# Side-chain substitutions in a minibinder for a DUF5667 protein

The target is a DUF5667 domain-containing protein from Candidatus Uhrbacteria.

Target sequence: MGSESKSGGSPETTETPEAGPQQPKSPDLSRAIIREADPVTSMLNMMDSIAKESARVQKALEAEETKAVIWSGDTAEQKKQQTKKKQRQAELGAQFDALQGQAEILNEVKNEVLKGRSVQEVITEFRTDAEKSVEEAQEKLVEIYSDFAKEKITEAGKGSRIAEVVGPAQEAEKRRDFLLKMEKELPAGE

Starting binder: NLKSIIKWLERLIKRLQKKIKYLEEEIDDDDDDDDDEEEIKKLKKKYKILSEILEDMKEEFKED

A model of the two together, with the target as the first chain:
């Protein structure tokens, strides 16, 4: 398969092996799909995977906290190693916080599903709401700069208001992104 | 921090630009709809203002 020509030359190929000798019979292909068709079970498995990954990250953080920085080098090397340790701790902390946020989102979805709503309906609603929050932050930023340009607020006031908008908007963006991933990964169901 | 905010705003502007382009392509496919044209106009105004905000923040980051 060269990269010179797409499938446009011959859309059909007679070269397909007849069914590959080890493939299951046709009805068995349906069963493989069916085992992934339950969105509630898939969501619960994802919640379990997130909990396990959270525990792994927490253990890695504890391991970093107990590591001694034992160096016989000069002070610059000791400082470099401490900086690397702090960077690893910060990365692990951010991972843990992200996993906790994802677990909270899934627990919220589970609570709605327990009220009789479908998993996909709830996830789509939550994702849409998060997208709306990000769009509202755009409108607030425009308003802040308009107020600054009209001299209704000071430069310090502009900076303070921007900080108040961006934090929640970044959280809404993370929420949207996770829910988009869930929409893609969860099977279609009722 | 200001660097984080600049990155966030860059992503936001990119998504907005994609939405504007998508909507412009839909208008080319059928008769004009006053609501769609007004929405595109609003989005373009927002894009311009947010781009100005981004440039202002980039200048603040370099001055400090």
């Amino acid at each position: 398969m060269g990269s010179e020509s797409k499938s446009g030359g011959s859309p059909e190929t007679t070269e397909t092996p007849e069914a590959g000798p080890q493939q299951p019979k046709s009805p068995d292909l349906s069963r493989a799909i069916i085992r992934e068709a339950d969105p509630v079970t898939s969501m619960l498995n994802m919640m379990d995977s997130i909990a396990k990954e959270s525990a792994r990250v927490q253990k890695a953080l504890e391991a970093e906290e107990t590591k001694a920085v034992i160096w016989s080098g000069d002070t610059a090397e000791q400082k470099k190693q401490q900086t690397k340790k702090k960077q690893r701790q910060a990365e692990l902390g951010a991972q843990f916080d992200a996993l906790q946020g994802q677990a909270e989102i899934l627990n919220e979805v589970k609570n709605e599903v327990l009220k009789g709503r479908s998993v996909q309906e709830v996830i789509t609603e939550f994702r849409t709401d998060a997208e709306k929050s990000v769009e509202e932050a755009q409108e607030k930023l425009v308003e802040i700069y308009s107020d600054f340009a009209k001299e209704k607020i000071t430069e310090a006031g502009k900076g303070s208001r921007i900080a108040e908008v961006v934090g929640p908007a970044q959280e809404a963006e993370k929420r949207r992104d996770f829910l988009l991933k869930m929409e893609k990964e969860l099977p279609a169901g009722e | 921090n200001l660097k984080s905010i600049i990155k966030w705003l860059e992503r936001l502007i990119k998504r907005l630009q994609k939405k504007i382009k998508y909507l412009e392509e839909e208008i080319d496919d059928d008769d004009d709809d006053d609501d769609d044209e007004e929405e595109i106009k609003k989005l373009k105004k927002k894009y311009k203002i947010l781009s100005e905000i981004l440039e202002d923040m980039k200048e603040e980051f370099k001055e400090d």

All structures and changes in binding described here are computed, and none has been confirmed by measurement.

## Step 1: I to V at position 49

The starting design, which is the current lead, has no reliable placement on the target, so I49 in its second helix has no assignable partners. On the matter of this substitution, predicted binding is unaffected. Removing a methylene group leaves the placement uncertain, and the lead stays.

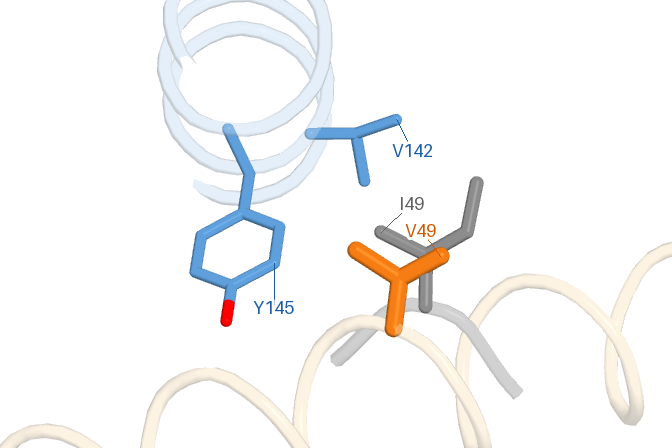
Binder I to V at position 49 with target V142 and Y145; close-ups show the old side chain in gray, the new in orange and target residues in blue. Throughout, dashed lines are the polar contacts of just the one model drawn; only those that persist from model to model count as bonds in the text.

## Step 2: L to M at position 50

The neighboring L50 also lacks defined contacts. The binder with methionine here is a predicted hit comparable to the current lead. The more flexible hydrophobic side chain brings no settled arrangement and is not kept.

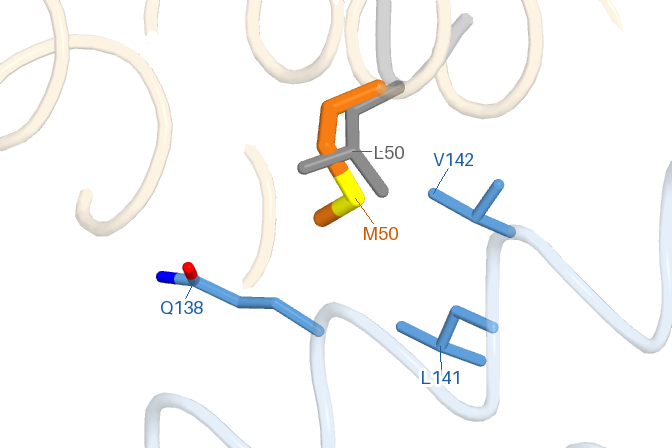
L to M at position 50, with target Q138, L141 and V142.

## Step 3: I to V at position 5

I5, in the first helix, has no established partner. Relative to the current lead, valine does not alter the modelled association. The complex remains undefined, and isoleucine stays.

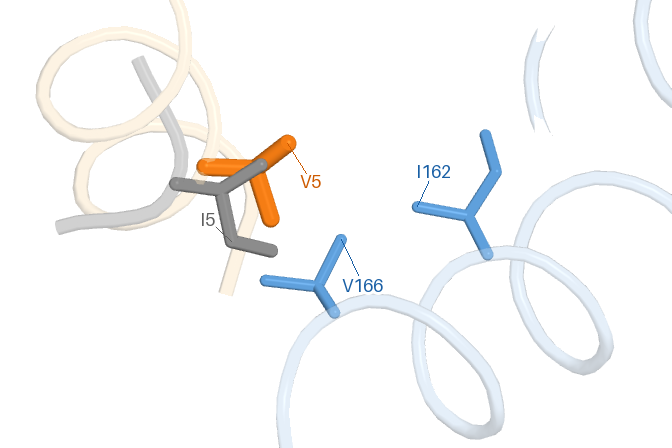
I to V at position 5, with target I162 and V166.

## Step 4: K to Y at position 46

No contacts can be assigned to K46 in the second helix. With tyrosine in place, the binder is expected to bind as before. The ring lies against target E139 and V142, but this brings no evident gain, and the lead is unchanged.

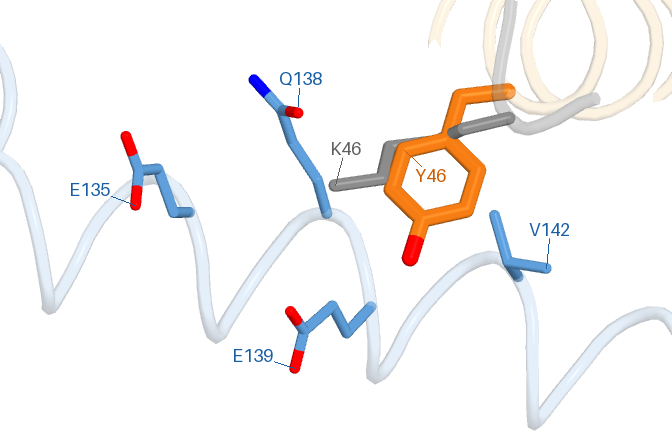
K to Y at position 46, with target E135, Q138, E139 and V142.

## Step 5: S to N at position 4

S4, early in the first helix, has no known partner. Judged against the current lead, the variant's predicted hold is neither firmer nor looser. Exchanging one small polar group for another leaves the docking unresolved, and serine remains.

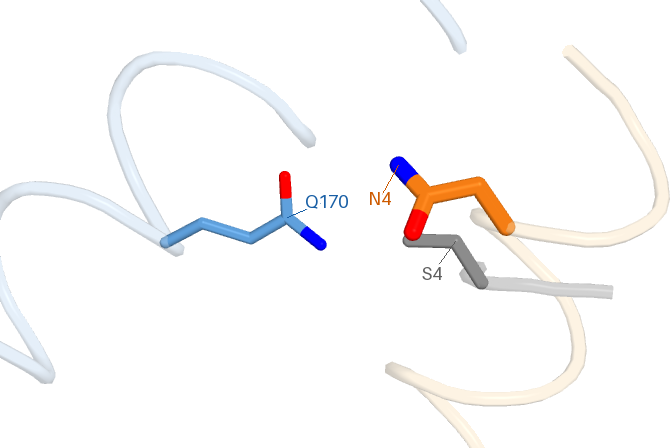
S to N at position 4, with target Q170.

## Step 6: K to Y at position 46 and I to V at position 53

Both original residues lie in the second helix, without defined contacts. In predicted binding, the pair ties with the current lead. No dependable placement emerges, which casts doubt on the tyrosine contacts of step 4. Neither substitution is kept.

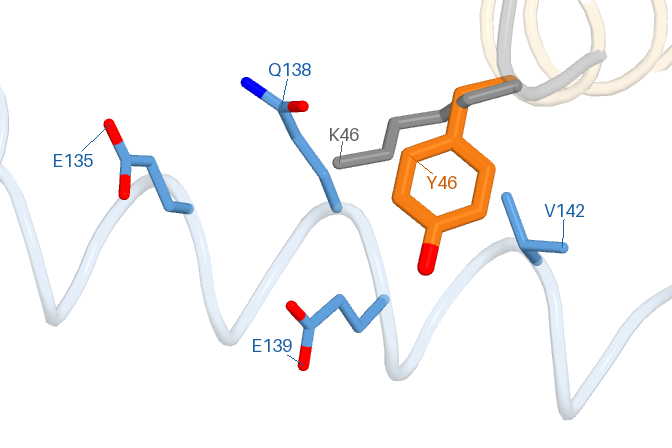
K to Y at position 46, with target E135, Q138, E139 and V142.

## Step 7: R to N at position 15

R15 is a first-helix residue with no assignable contacts. As for replacing it with a neutral amide, computed binding is unaffected. The binder still finds no definite site, and the lead stands.

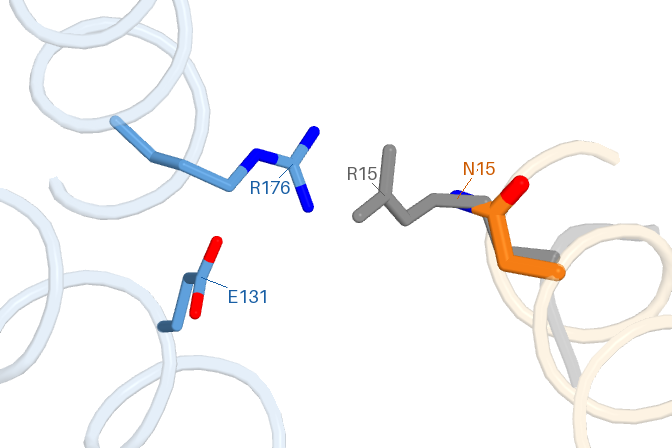
R to N at position 15, with target E131 and R176.

## Step 8: I to F at position 53

I53 has no defined partners in the second helix. The binder with phenylalanine here is a far stronger predicted hit and becomes the current lead.

The complex now takes a definite shape, with F53 resting against target L141, Y145 and I162. A broad, nonpolar ring probably spans this hydrophobic patch in a way that isoleucine, or the valine of step 6, cannot.

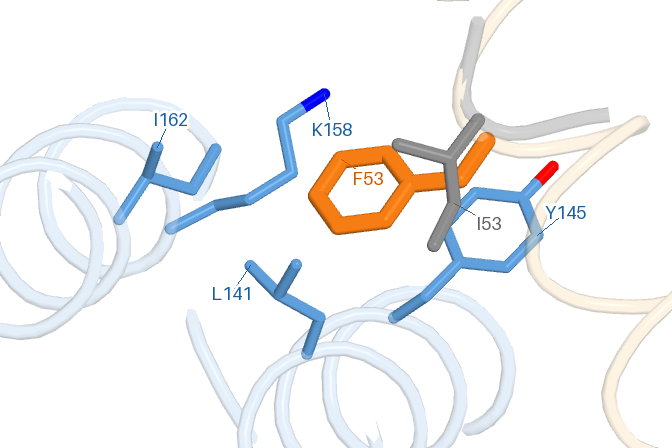
I to F at position 53, with target L141, Y145, K158 and I162.

## Step 9: L to V at position 50 and D to F at position 56

In the lead, L50 contacts target Q138, L141 and V142, while D56 lies against target Y145 and hydrogen-bonds to it. Relative to the current lead, these substitutions greatly weaken the predicted association and are discarded.

The binder loses its defined placement. Valine has less reach than leucine, and phenylalanine cannot preserve the hydrogen bond, so either or both could be responsible.

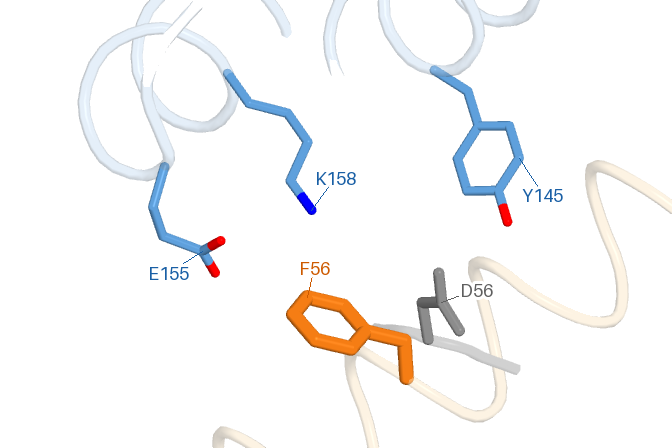
D to F at position 56, with target Y145, E155 and K158.

## Step 10: L to N at position 50

This substitution addresses L50 alone, at its contact with target Q138, L141 and V142. With asparagine installed, the binder is expected to bind much more loosely, so leucine stays.

Again no reliable complex forms. Asparagine approaches leucine in size but is polar, and burying its amide against nonpolar side chains is probably costly. The neutral result with methionine in step 2 says little, since that background had no settled interface to disturb.

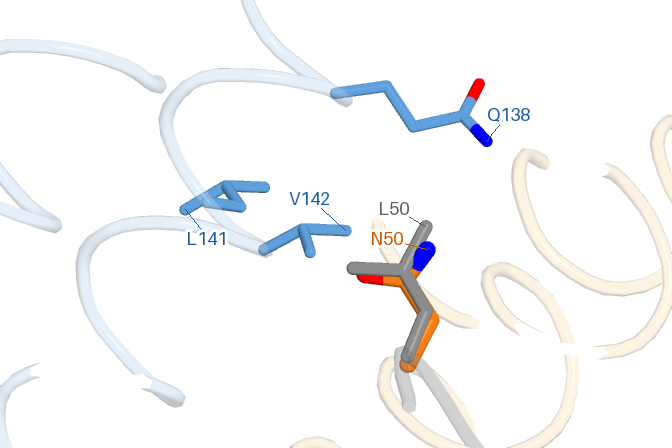
L to N at position 50, with target Q138, L141 and V142.

## Step 11: W to F at position 8 and D to Q at position 64

W8, in the first helix, touches target L141, V166, A169, Q170 and E173, and hydrogen-bonds to E173. The terminal D64 makes no lasting contact. Judged against the current lead, the variant's predicted hold is firmer, and both substitutions are carried forward.

F8 keeps these neighbors except L141 and gives up the hydrogen bond, while Q64 stays free of the target. Binder S4 gains a hydrogen bond to Q170 and binder R11 settles against E173, although binder K46 loses its hydrogen bond to Q138. The smaller ring may let the helix seat better, but the paired changes cannot be credited separately.

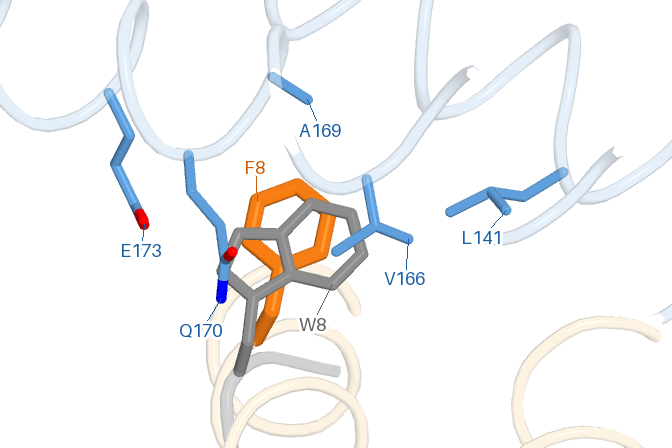
W to F at position 8, with target L141, V166, A169, Q170 and E173.

## Step 12: L to N at position 43

L43, in the second helix, has no persistent contact with the target. Between this variant and the current lead, the predicted binding advantage goes to the lead, which is retained.

The binder docks differently, with N43 against target L61 and F96 and hydrogen-bonded to the backbone of Q89. Lost contacts at position 43 cannot explain the decline. Leucine may instead support the binder's own fold, as it favors helices more than asparagine does.

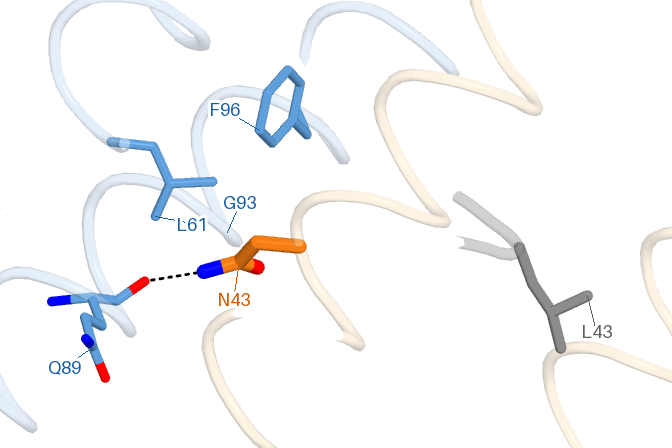
L to N at position 43, with the old binder laid onto the new pose and target L61, Q89, G93 and F96 drawn.

## Step 13: I to M at position 5 and F to Y at position 53

I5 meets target I162 and V166, and F53 covers L141, Y145 and I162. On the matter of this pair, predicted binding suffers badly, and neither substitution is kept.

M5 retains only V166, Y53 loses L141, and the salt bridge from binder E60 to target K158 disappears. The added hydroxyl may suit the hydrophobic patch poorly, and methionine may fit less snugly than branched isoleucine. Their individual costs are unknown.

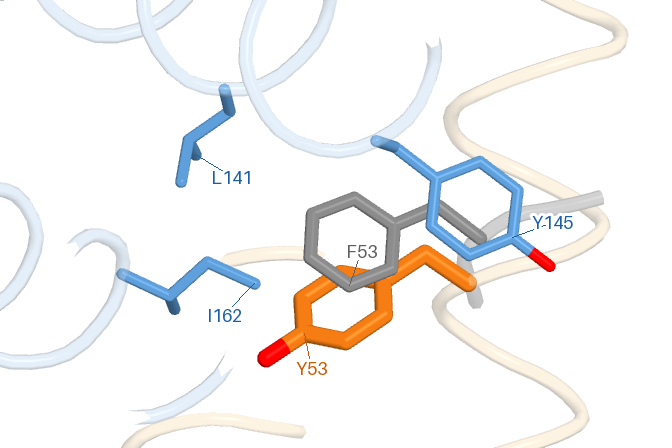
F to Y at position 53, with target L141, Y145 and I162.

## Step 14: R to D at position 15

In the current lead, R15 sits close to target R176, another positive charge. The binder with aspartate here is a stronger predicted hit and takes over as lead.

D15 forms a salt bridge with R176, though it also lies near the negative E173. Binder L16 now touches Q138, K19 pairs with target E135, and K46 regains its hydrogen bond to Q138, while I49 leaves Y145. Turning repulsion into attraction is the likely benefit. The asparagine of step 7 offered no negative charge and was tried before the interface had settled.

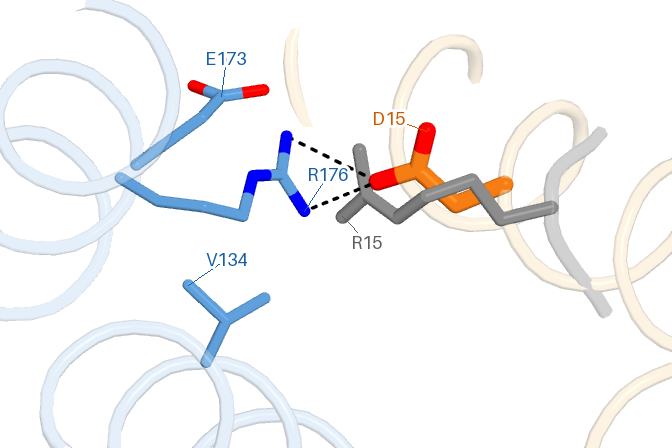
R to D at position 15, with target V134, E173 and R176.

## Step 15: L to Q at position 12

L12, in the first helix, rests against target Q138. Relative to the current lead, glutamine leaves the modelled association about the same, so leucine stays.

Q12 keeps that contact and adds hydrogen bonds to Q138 and E173. Binder F8 reaches L141 and binder K46 packs against Q138, which binder L16 no longer touches. The new bonds may merely repay the cost of stripping water from the amide.

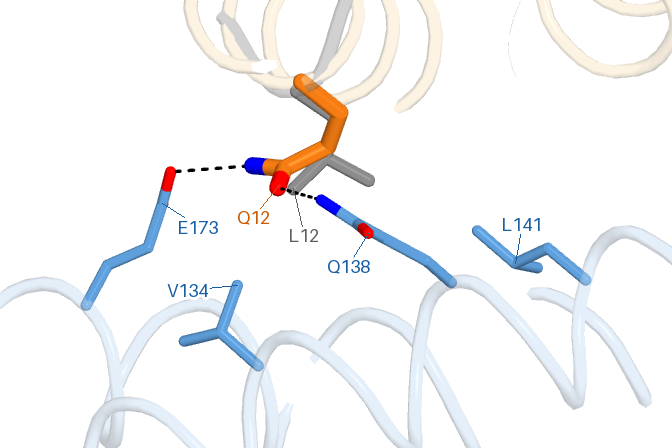
L to Q at position 12, with target V134, Q138, L141 and E173.

## Step 16: M to Y at position 57

M57, in the second helix, makes no regular contact with the target. With tyrosine in its place, the binder is expected to bind more loosely, and the lead stands.

Y57 reaches target I162, so the contacts alone do not explain the loss. The bulky ring might crowd a region already served by binder I5 and F53.

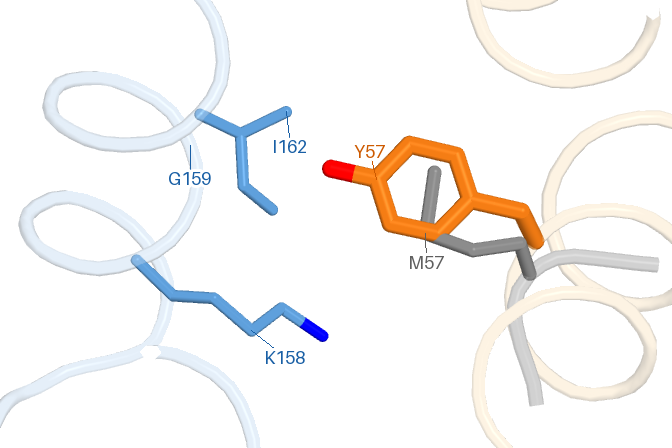
M to Y at position 57, with target K158, G159 and I162.

## Step 17: I to L at position 13 and M to Y at position 57

Neither I13, in the first helix, nor M57 steadily touches the target. Judged against the current lead, the variant's predicted hold is looser, and both substitutions are dropped.

L13 remains out of contact, Y57 again meets I162, and binder K46 packs against Q138. Given step 16, tyrosine probably accounts for the decline, which leucine does not offset.

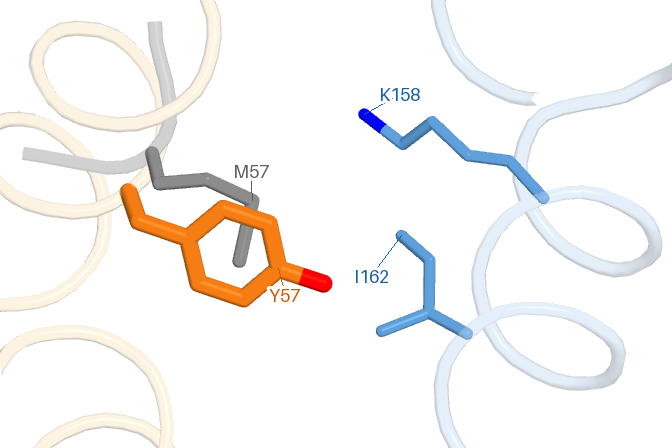
M to Y at position 57, with target K158 and I162.

## What the target asks of a binder

The best design is the lead from step 14. It carries I to F at position 53, W to F at position 8, D to Q at position 64 and R to D at position 15. It has a confidently modelled interface and is predicted to bind far better than the starting design.

Final binder: NLKSIIKFLERLIKDLQKKIKYLEEEIDDDDDDDDDEEEIKKLKKKYKILSEFLEDMKEEFKEQ

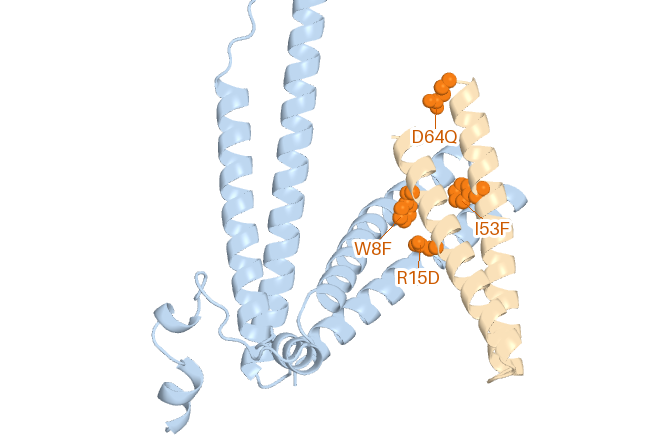
The whole final complex, with the target in pale blue, the binder in pale orange and side chains that differ from the start as orange spheres.

The predictions favor a hydrophobic center supplied by both binder helices. Position 53 is best served by phenylalanine against target L141, Y145 and I162, and position 50 by leucine against L141 and V142. Binder I5 and F8 extend this surface over target I162, V166 and A169, while I49 covers V142.

Around that center, they favor complementary polar groups, notably an acid at position 15 facing target R176. Binder R11, K19, K46 and E60 pair with target E173, E135, E139 and K158, respectively, and binder D56 hydrogen-bonds to Y145. Position 12 accepts leucine or glutamine.

The predictions disfavor asparagine at 43 or 50, tyrosine at 57 and a positive charge facing R176. They also disfavor valine at 50 combined with phenylalanine at 56, and methionine at 5 combined with tyrosine at 53. On this target, an added contact or hydrogen bond is not enough by itself to improve predicted binding.